Scientist: The target is a globin-sensor domain-containing protein from Gammaproteobacteria: MSIKNTFGITNEDLDVLLDINHFTQADVEILRTLQPLVLPKLGQLTEQFYAQLQGNETTAHYLEGRIDALKSTHLAWLQGLFTENFDQAYVDFLWNIGRVHAKLHIAPLFVAASMSYLRAEFPKLITREDADALGYSQSELISPVLKMLDINQFVIDSSYSDRLLEVTGISKKLLQRLMG

The starting minibinder is: MSKREEIAELIEDILENGNSPLAAALAELFKIWLEASDDDDDDDDDDDDELLDLLRSYLRKRR

Predicted starting complex, target first:
């Protein structure tokens, strides 16, 4: 039985995540409230992240010949965290971002590194003074960002895993039997 | 028109006329794949169809 979440999205595993995180429309509204504070900073954040990737021999290899295009993609994705509606189209776009990662053979480490970096850096962008000016505590502003990063990582990673099952010919039911 | 040519046109339309950063991110990422791949049409045709439908649906709503 397929159960739609409160956003009208059909994805049973995502619905579990949204329920446990208590991700609601109120979180989406906080993300939109953050726009004037955060959007001007995303360009520098993107440059800093890609500088880290270039400084690591393992990840630098993935950037050869395409770093500018990847930065542009990353910046647009970051902007979407704060500007998009959270709906079926949003999830479908994320799913297809995961499919394209699989087509490009971009290792799951790349997504994990991005999310790890952002979880460490976003709290630094939101000062107590900024939160007070918006009428929130810092934790109230930071929490929806972290939830959204988890949601994004979950959908992208799920799409990648689904591709592995497709390529190997293993059904989800067969995999569950083999694992359990 | 070939499937690759149609995808390339949709990508350009999204990047020029779209107002969704996430759709732009997907379009730019897929453009990287198109430039990295030849006309080799191996095992991904069904995924391309789903992506095409998504991009077409997005552009229809915006126009």
């Amino acid at each position: 039985m397929s159960i739609k979440n409160t956003f009208g999205i059909t994805n049973e595993d995502l619905d579990v995540l949204l329920d446990i995180n208590h991700f609601t429309q109120a979180d989406v509204e906080i993300l939109r409230t953050l726009q004037p504070l955060v959007l001007p900073k995303l360009g520098q954040l993107t440059e800093q992240f890609y500088a880290q990737l270039q400084g690591n021999e393992t990840t630098a290899h993935y950037l050869e010949g395409r770093i500018d295009a990847l930065k542009s993609t990353h910046l647009a994705w970051l902007q979407g965290l704060f500007t998009e509606n959270f709906d079926q189209a949003y999830v479908d776009f994320l799913w297809n971002i995961g499919r394209v990662h699989a087509k490009l053979h971009i290792a799951p480490l790349f997504v994990a590194a991005s999310m790890s970096y952002l979880r460490a850096e976003f709290p630094k962008l939101i000062t107590r003074e900024d939160a007070d000016a918006l009428g929130y505590s810092q934790s109230e502003l930071i929490s929806p960002v972290l939830k959204m990063l988890d949601i994004n990582q979950f959908v992208i990673d799920s799409s990648y895993s689904d591709r592995l099952l497709e390529v190997t010919g293993i059904s989800k039911k067969l995999l569950q039997r083999l694992m359990g | 028109m070939s499937k690759r040519e149609e995808i390339a046109e949709l990508i350009e339309d999204i990047l020029e006329n779209g107002n969704s950063p996430l759709a732009a991110a997907l379009a730019e990422l897929f453009k990287i794949w198109l430039e990295a791949s030849d006309d080799d049409d191996d095992d991904d045709d069904d995924d391309d169809d789903e992506l095409l439908d998504l991009l077409r649906s997005y552009l229809r709503k915006r126009r």

Every structure and binding effect here, however plausible, is computed rather than measured.

Is the p.Leu22Ala + p.Leu29Asn + p.Trp33Tyr candidate expected to keep, gain or lose binding?

Colleague: Likely to lose a great deal. Binder Leu22 rests against target Tyr90, Phe93 and Leu94, Leu29 against Ile97 and Val100, and Trp33 against Lys103 and Leu104. The mutant cannot be placed reliably, perhaps because so much hydrophobic surface goes at once.

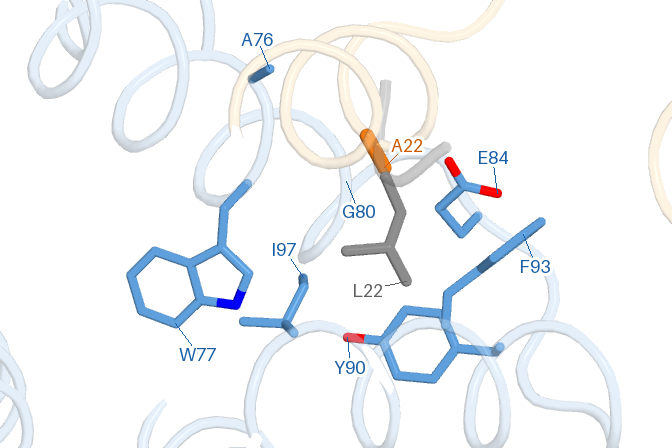
p.Leu22Ala overlaid on the earlier pose near target Glu84, Tyr90 and Phe93, with the old side chain gray, the new orange and target residues blue. The close-ups each come from a single predicted structure, whose polar contacts are dashed; the text counts only contacts that most of the models share.

Scientist: If I introduce p.Trp33Leu alone, does predicted binding go down?

Colleague: Yes, sharply, and no dependable pose emerges. Leucine presumably cannot replace the broad ring covering target Lys103 and Leu104.

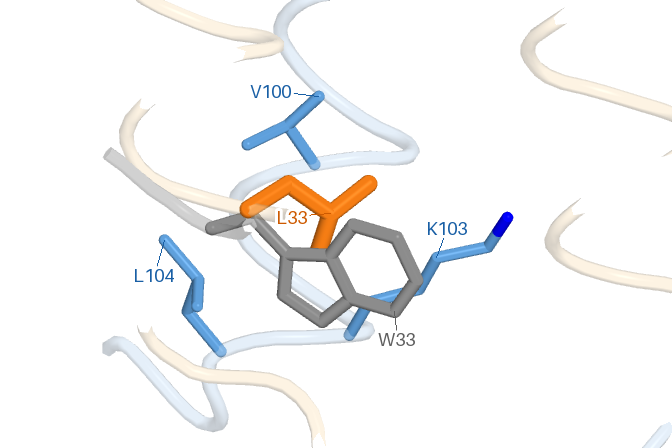
p.Trp33Leu beside target Val100, Lys103 and Leu104.

Scientist: What does p.Ala25Tyr + p.Leu26Ile + p.Phe30Trp + p.Trp33Phe do to modelled affinity?

Colleague: Lowers it greatly, leaving the pose uncertain. All these positions touch the target. Binder Ala25 nestles against target Ala76 and Trp77, where tyrosine may not fit, but no mutation is isolated.

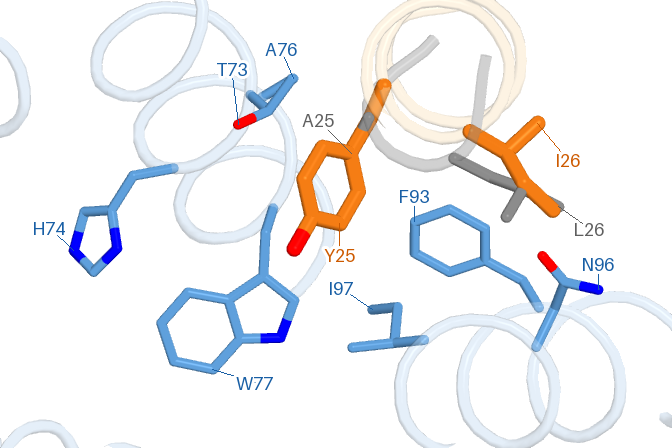
p.Ala25Tyr and p.Leu26Ile near target Ala76, Trp77, Phe93 and Ile97.

Scientist: Is predicted binding better after p.Glu28Gly + p.Trp33Tyr + p.Ser57Thr + p.Lys61Leu, or not?

Colleague: Better, yes, and this becomes the best design so far. Binder Tyr33 preserves the contacts with target Lys103 and Leu104, suggesting a smaller aromatic ring can serve. Gly28 gives up a hydrogen bond to target Ser72 and only grazes Thr73, while positions 57 and 61 make no lasting contact. The contacts leave the gain unexplained.

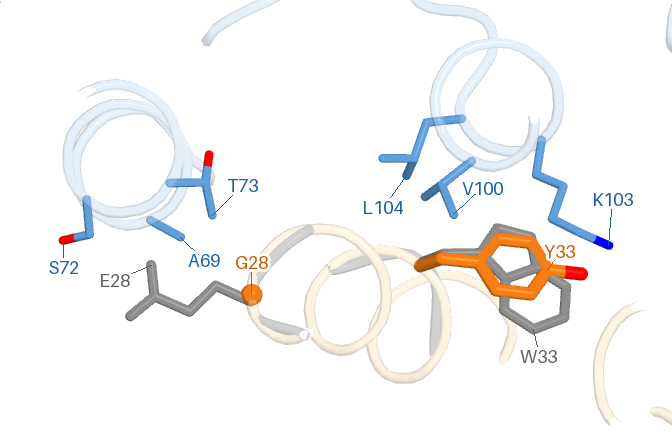
p.Trp33Tyr and p.Glu28Gly near target Ser72, Thr73, Lys103 and Leu104.

Scientist: Say we add p.Leu26Met + p.Leu29Asn + p.Leu54Met + p.Leu55Ala. Gain, loss or no real change?

Colleague: A large predicted loss, with a shifted pose. Binder Asn29 hydrogen-bonds to target Asn96 but abandons Thr73 and Ile97. Met26 retains only target Phe93, which Met54 and Ala55 no longer reach. A new polar bond seems poor payment for that packing.

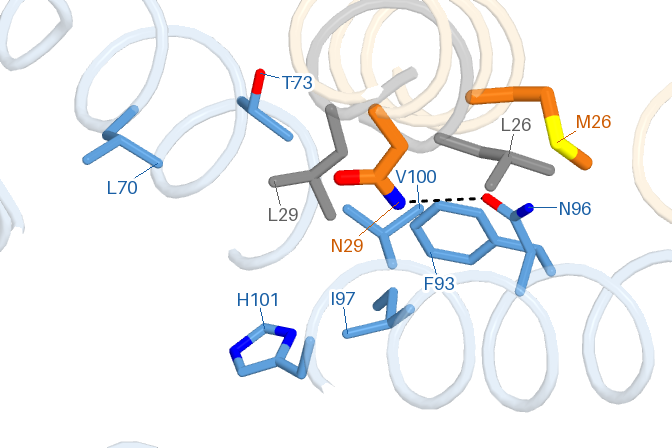
p.Leu29Asn and p.Leu26Met near target Phe93, Asn96, Ile97 and Val100.

Scientist: Does p.Leu22Val + p.Leu26Gln + p.Asp44Ser weaken or strengthen the modelled association?

Colleague: Weakens it severely, with no trustworthy placement. The mutations alter both binder leucines against target Phe93 and remove Asp44's salt bridge to target Arg163. Their separate effects are unknown.

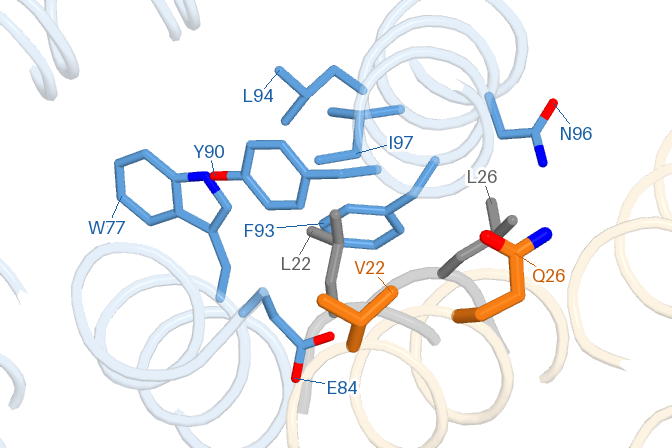
p.Leu22Val and p.Leu26Gln near target Glu84, Phe93 and Ile97.

Scientist: Should p.Glu50Asp keep, gain or lose binding?

Colleague: Likely to gain, so it is carried forward. The acidic side chain shortens, but neither version steadily touches the target. Binder Pro21 even loses target Gly80, and Leu29 loses Thr73, so the contacts offer no explanation.

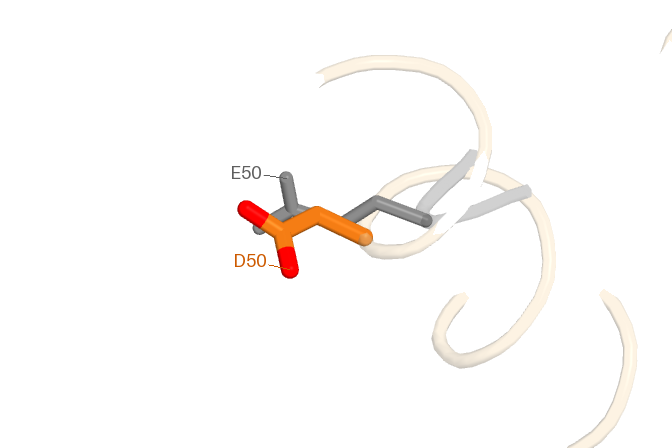
p.Glu50Asp, with no target residue close enough to draw.

Scientist: If I introduce p.Ala23Tyr + p.Leu29Asn + p.Tyr33Trp + p.Leu55Asn, does predicted binding go down?

Colleague: Yes, it drops steeply, and the pose is unreliable. Binder Leu29 lies against target Ile97, Val100 and Leu104, an oily patch that probably suits asparagine poorly. Tyr23 might also crowd target Phe93.

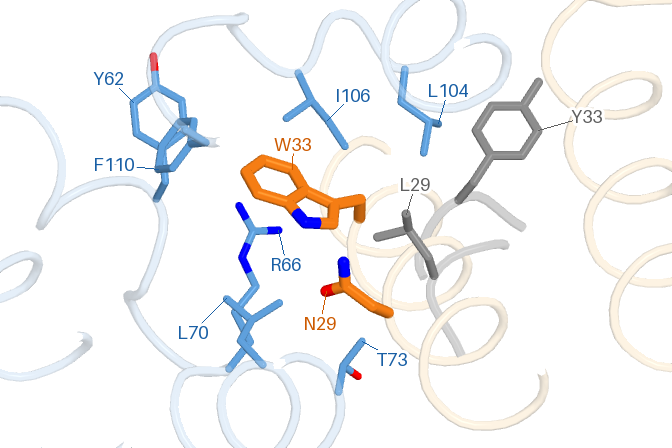
p.Leu29Asn and p.Tyr33Trp near target Leu70, Thr73 and Leu104.

Scientist: What does p.Ala23Asp + p.Leu26Gln + p.Ile32Trp do to computed affinity?

Colleague: Raises it, giving a new best design so far, in a shifted pose. Binder Trp32 keeps target Leu70 and Leu104 and trades Arg66 and Ala69 for Val100, His101 and Ile106. Asp23 leaves target Phe93, Gln26 touches only that residue, and Ala25 now reaches it. The large indole plausibly fills its site better, though the credit may be shared.

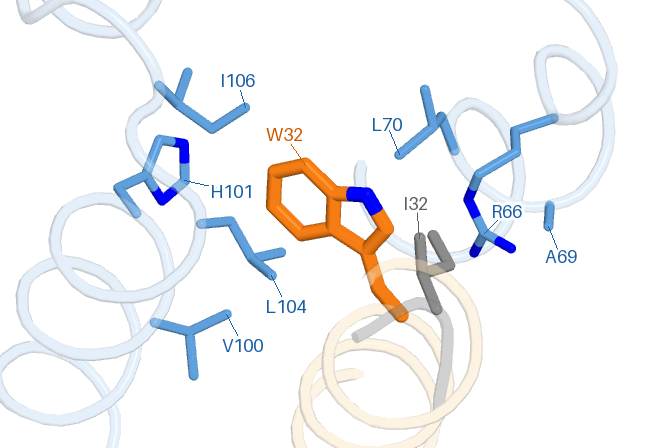
p.Ile32Trp among target Leu70, Val100, His101, Leu104 and Ile106.

Scientist: Is predicted binding better after p.Leu22Ala + p.Asp44Ser, or not?

Colleague: Better, yes, and both are kept. Binder Ala22 loses target Tyr90 but still meets Phe93 and keeps the backbone hydrogen bond to Glu84, which needs no large side chain. Binder Ser20 regains its bond to Glu84, and Tyr58 settles against target Ala89 and Phe93. Position 44 now lacks steady contact with either side chain. Both substitutions appeared in earlier losing candidates, so context evidently matters.

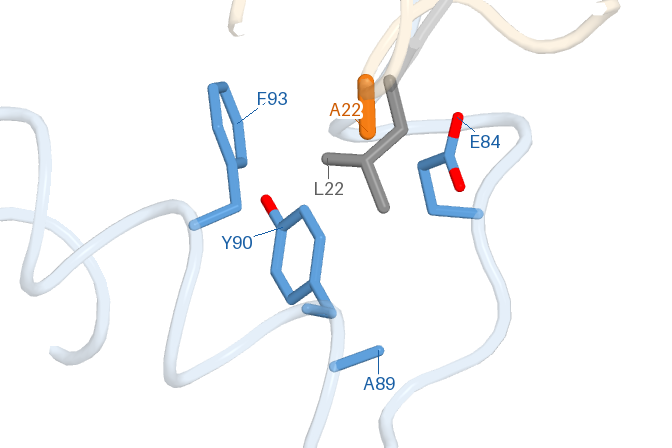
p.Leu22Ala beside target Glu84, Tyr90 and Phe93.

Scientist: Say we engineer in p.Leu54Met + p.Leu55Ala. Gain, loss or no real change?

Colleague: A heavy predicted loss. Binder Met54 adds target Asn96 to its Arg99 contact, while Ala55 loses a faint touch on Asn96. Binder Trp32 slips off target His101 and Tyr33 off Leu104, despite new contacts elsewhere. The leucines may help brace the binder's helices.

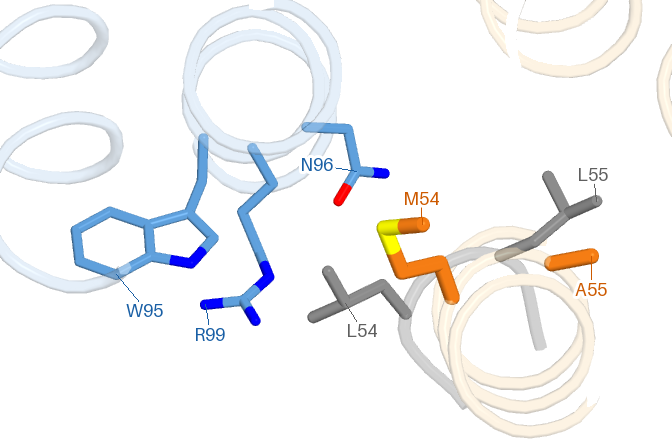
p.Leu54Met and p.Leu55Ala near target Trp95, Asn96 and Arg99.

Scientist: Does p.Ala22Lys + p.Leu29Ala + p.Ser37Gln + p.Leu55Ala weaken or strengthen the modelled association?

Colleague: Weakens it greatly, with no credible pose. Alanine probably cannot span target Asn96, Ile97 and Val100 as binder Leu29 does, and Lys22 may crowd target Phe93. Neither is tested alone.

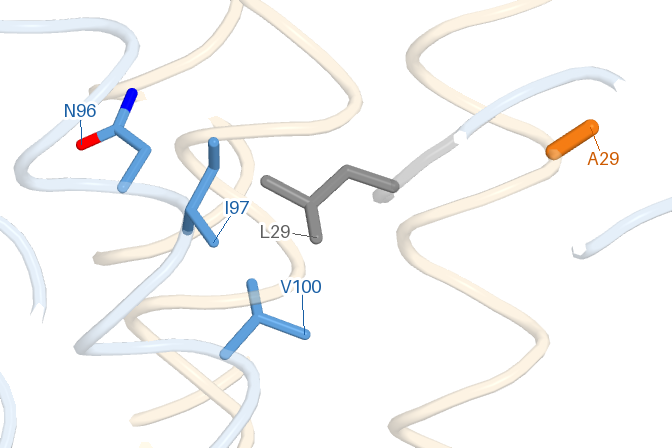
p.Leu29Ala overlaid on the earlier pose beside target Asn96, Ile97 and Val100.

Scientist: Is p.Glu12Arg + p.Leu29Asn + p.Arg62Lys expected to keep, gain or lose binding?

Colleague: Likely to lose badly, and its placement is uncertain. Binder Glu12 has no steady target contact, and lysine keeps the charge Arg62 uses to pair with target Glu84. That makes losing the hydrophobic Leu29 the leading suspect.

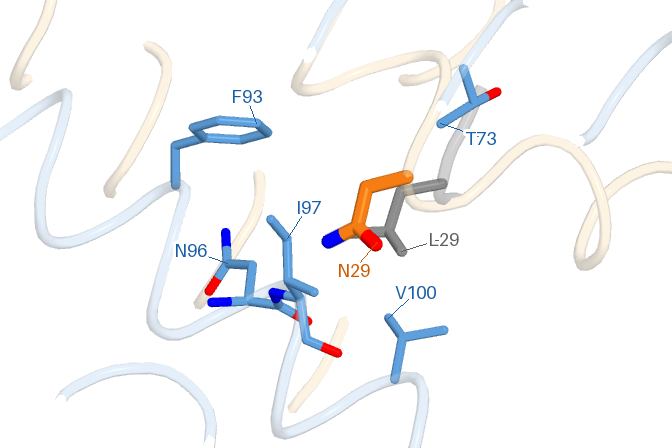
p.Leu29Asn overlaid on the earlier pose near target Asn96, Ile97 and Val100.

Scientist: If I introduce p.Tyr33Phe + p.Asp47Phe + p.Leu61Met + p.Arg62Lys, does predicted binding go down?

Colleague: Yes, a long way, again without a reliable pose. Phenylalanine cannot form binder Asp47's salt bridges to target Lys103 and Arg163. The other mutations are conservative, but alter side chains touching target Leu104, Gln88, Ala89 and Glu84, so they may contribute.

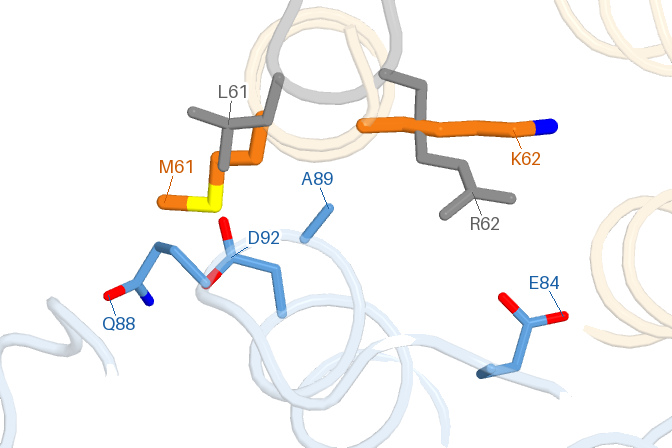
p.Leu61Met and p.Arg62Lys overlaid on the earlier pose near target Glu84, Gln88 and Ala89.

Scientist: What does p.Ile7Val + p.Leu54Met do to modelled affinity?

Colleague: Lowers it. Binder position 7 stays out of the interface, while Met54 keeps target Arg99 and adds Asn96. Those contacts don't account for the drop.

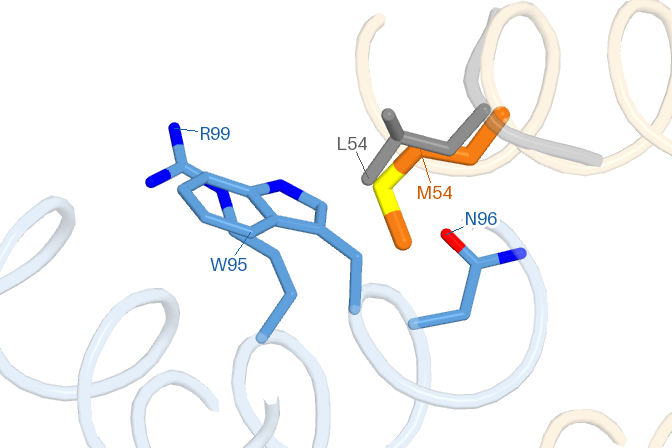
p.Leu54Met near target Trp95, Asn96 and Arg99.

Scientist: Is predicted binding better after p.Asp40Glu + p.Asp46Ala, or not?

Colleague: Not. It's much worse. Neither position, in the binder's acidic loop and third helix, steadily touches the target before or after, so the contacts give no reason.

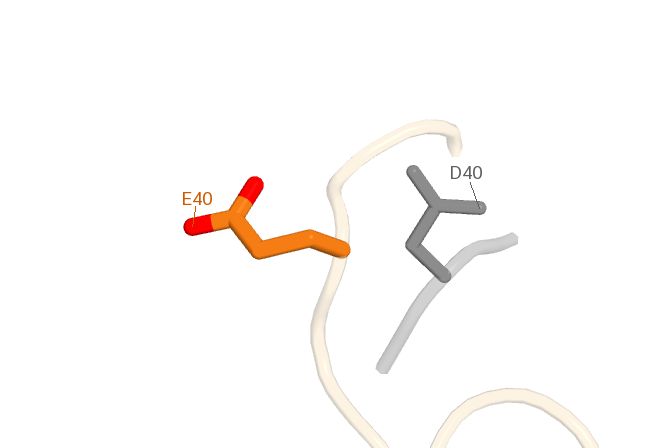
p.Asp40Glu with the old binder overlaid on the new pose, and no target residue close enough to draw.

Scientist: Say we make only p.Leu54Met. Gain, loss or no real change?

Colleague: A predicted loss, although binder Met54 again reaches target Asn96 as well as Arg99. Flexible methionine may sit less firmly than branched leucine. The drop is milder than with p.Leu55Ala included, suggesting that mutation does additional harm.

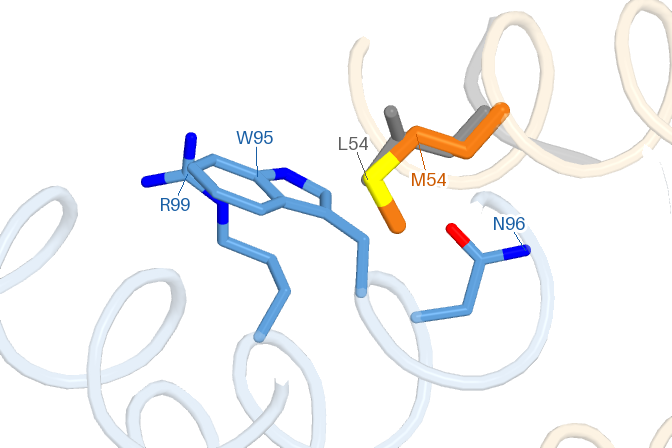
p.Leu54Met beside target Trp95, Asn96 and Arg99.

Scientist: Which design is best overall?

Colleague: The one carrying p.Leu22Ala + p.Ala23Asp + p.Leu26Gln + p.Glu28Gly + p.Ile32Trp + p.Trp33Tyr + p.Asp44Ser + p.Glu50Asp + p.Ser57Thr + p.Lys61Leu. It has a confidently modelled interface and is predicted to bind far better than the starting design: MSKREEIAELIEDILENGNSPADAAQAGLFKWYLEASDDDDDDSDDDDDDLLDLLRTYLRLRR

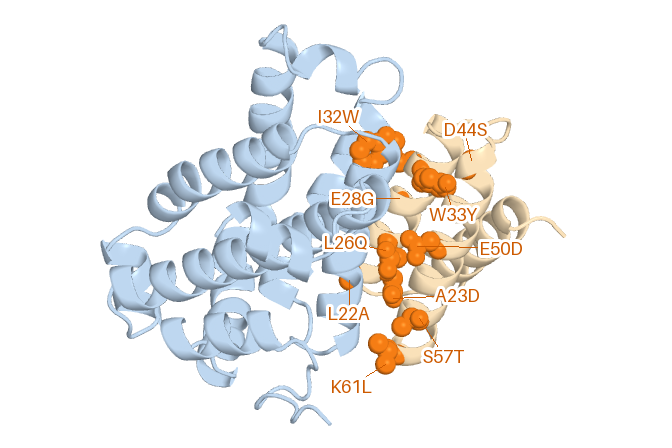
The final complex, with the target pale blue, the binder pale orange and side chains differing from the start as orange spheres.

Scientist: What does this target want from a binder?

Colleague: The predictions favor a hydrophobic core along the binder's second helix: leucine at 29 against target Ile97 and Val100, tryptophan at 32 among Leu70, His101, Leu104 and Ile106, and tyrosine at 33 on Leu104. Small alanines at 22 and 25 fit beside target Phe93 in the final pose, while binder Ser20 and the backbone at 22 hydrogen-bond to target Glu84.

On the third helix, they favor complementary charges. Binder Asp47 pairs with target Lys103 and Arg163, Asp50 now with Arg99 and Lys103, and Arg62 with Glu84. Binder Leu54 rests on target Arg99, and Tyr58 and Leu61 on Ala89.

The clearest warnings, from single mutations, are against leucine at 33 and methionine at 54. Evidence from combinations also discourages a small or polar residue at 29, bulk at 25, and replacing Asp47 or Leu55. Even the acidic stretch outside the interface deserves caution, and an extra contact need not improve predicted binding.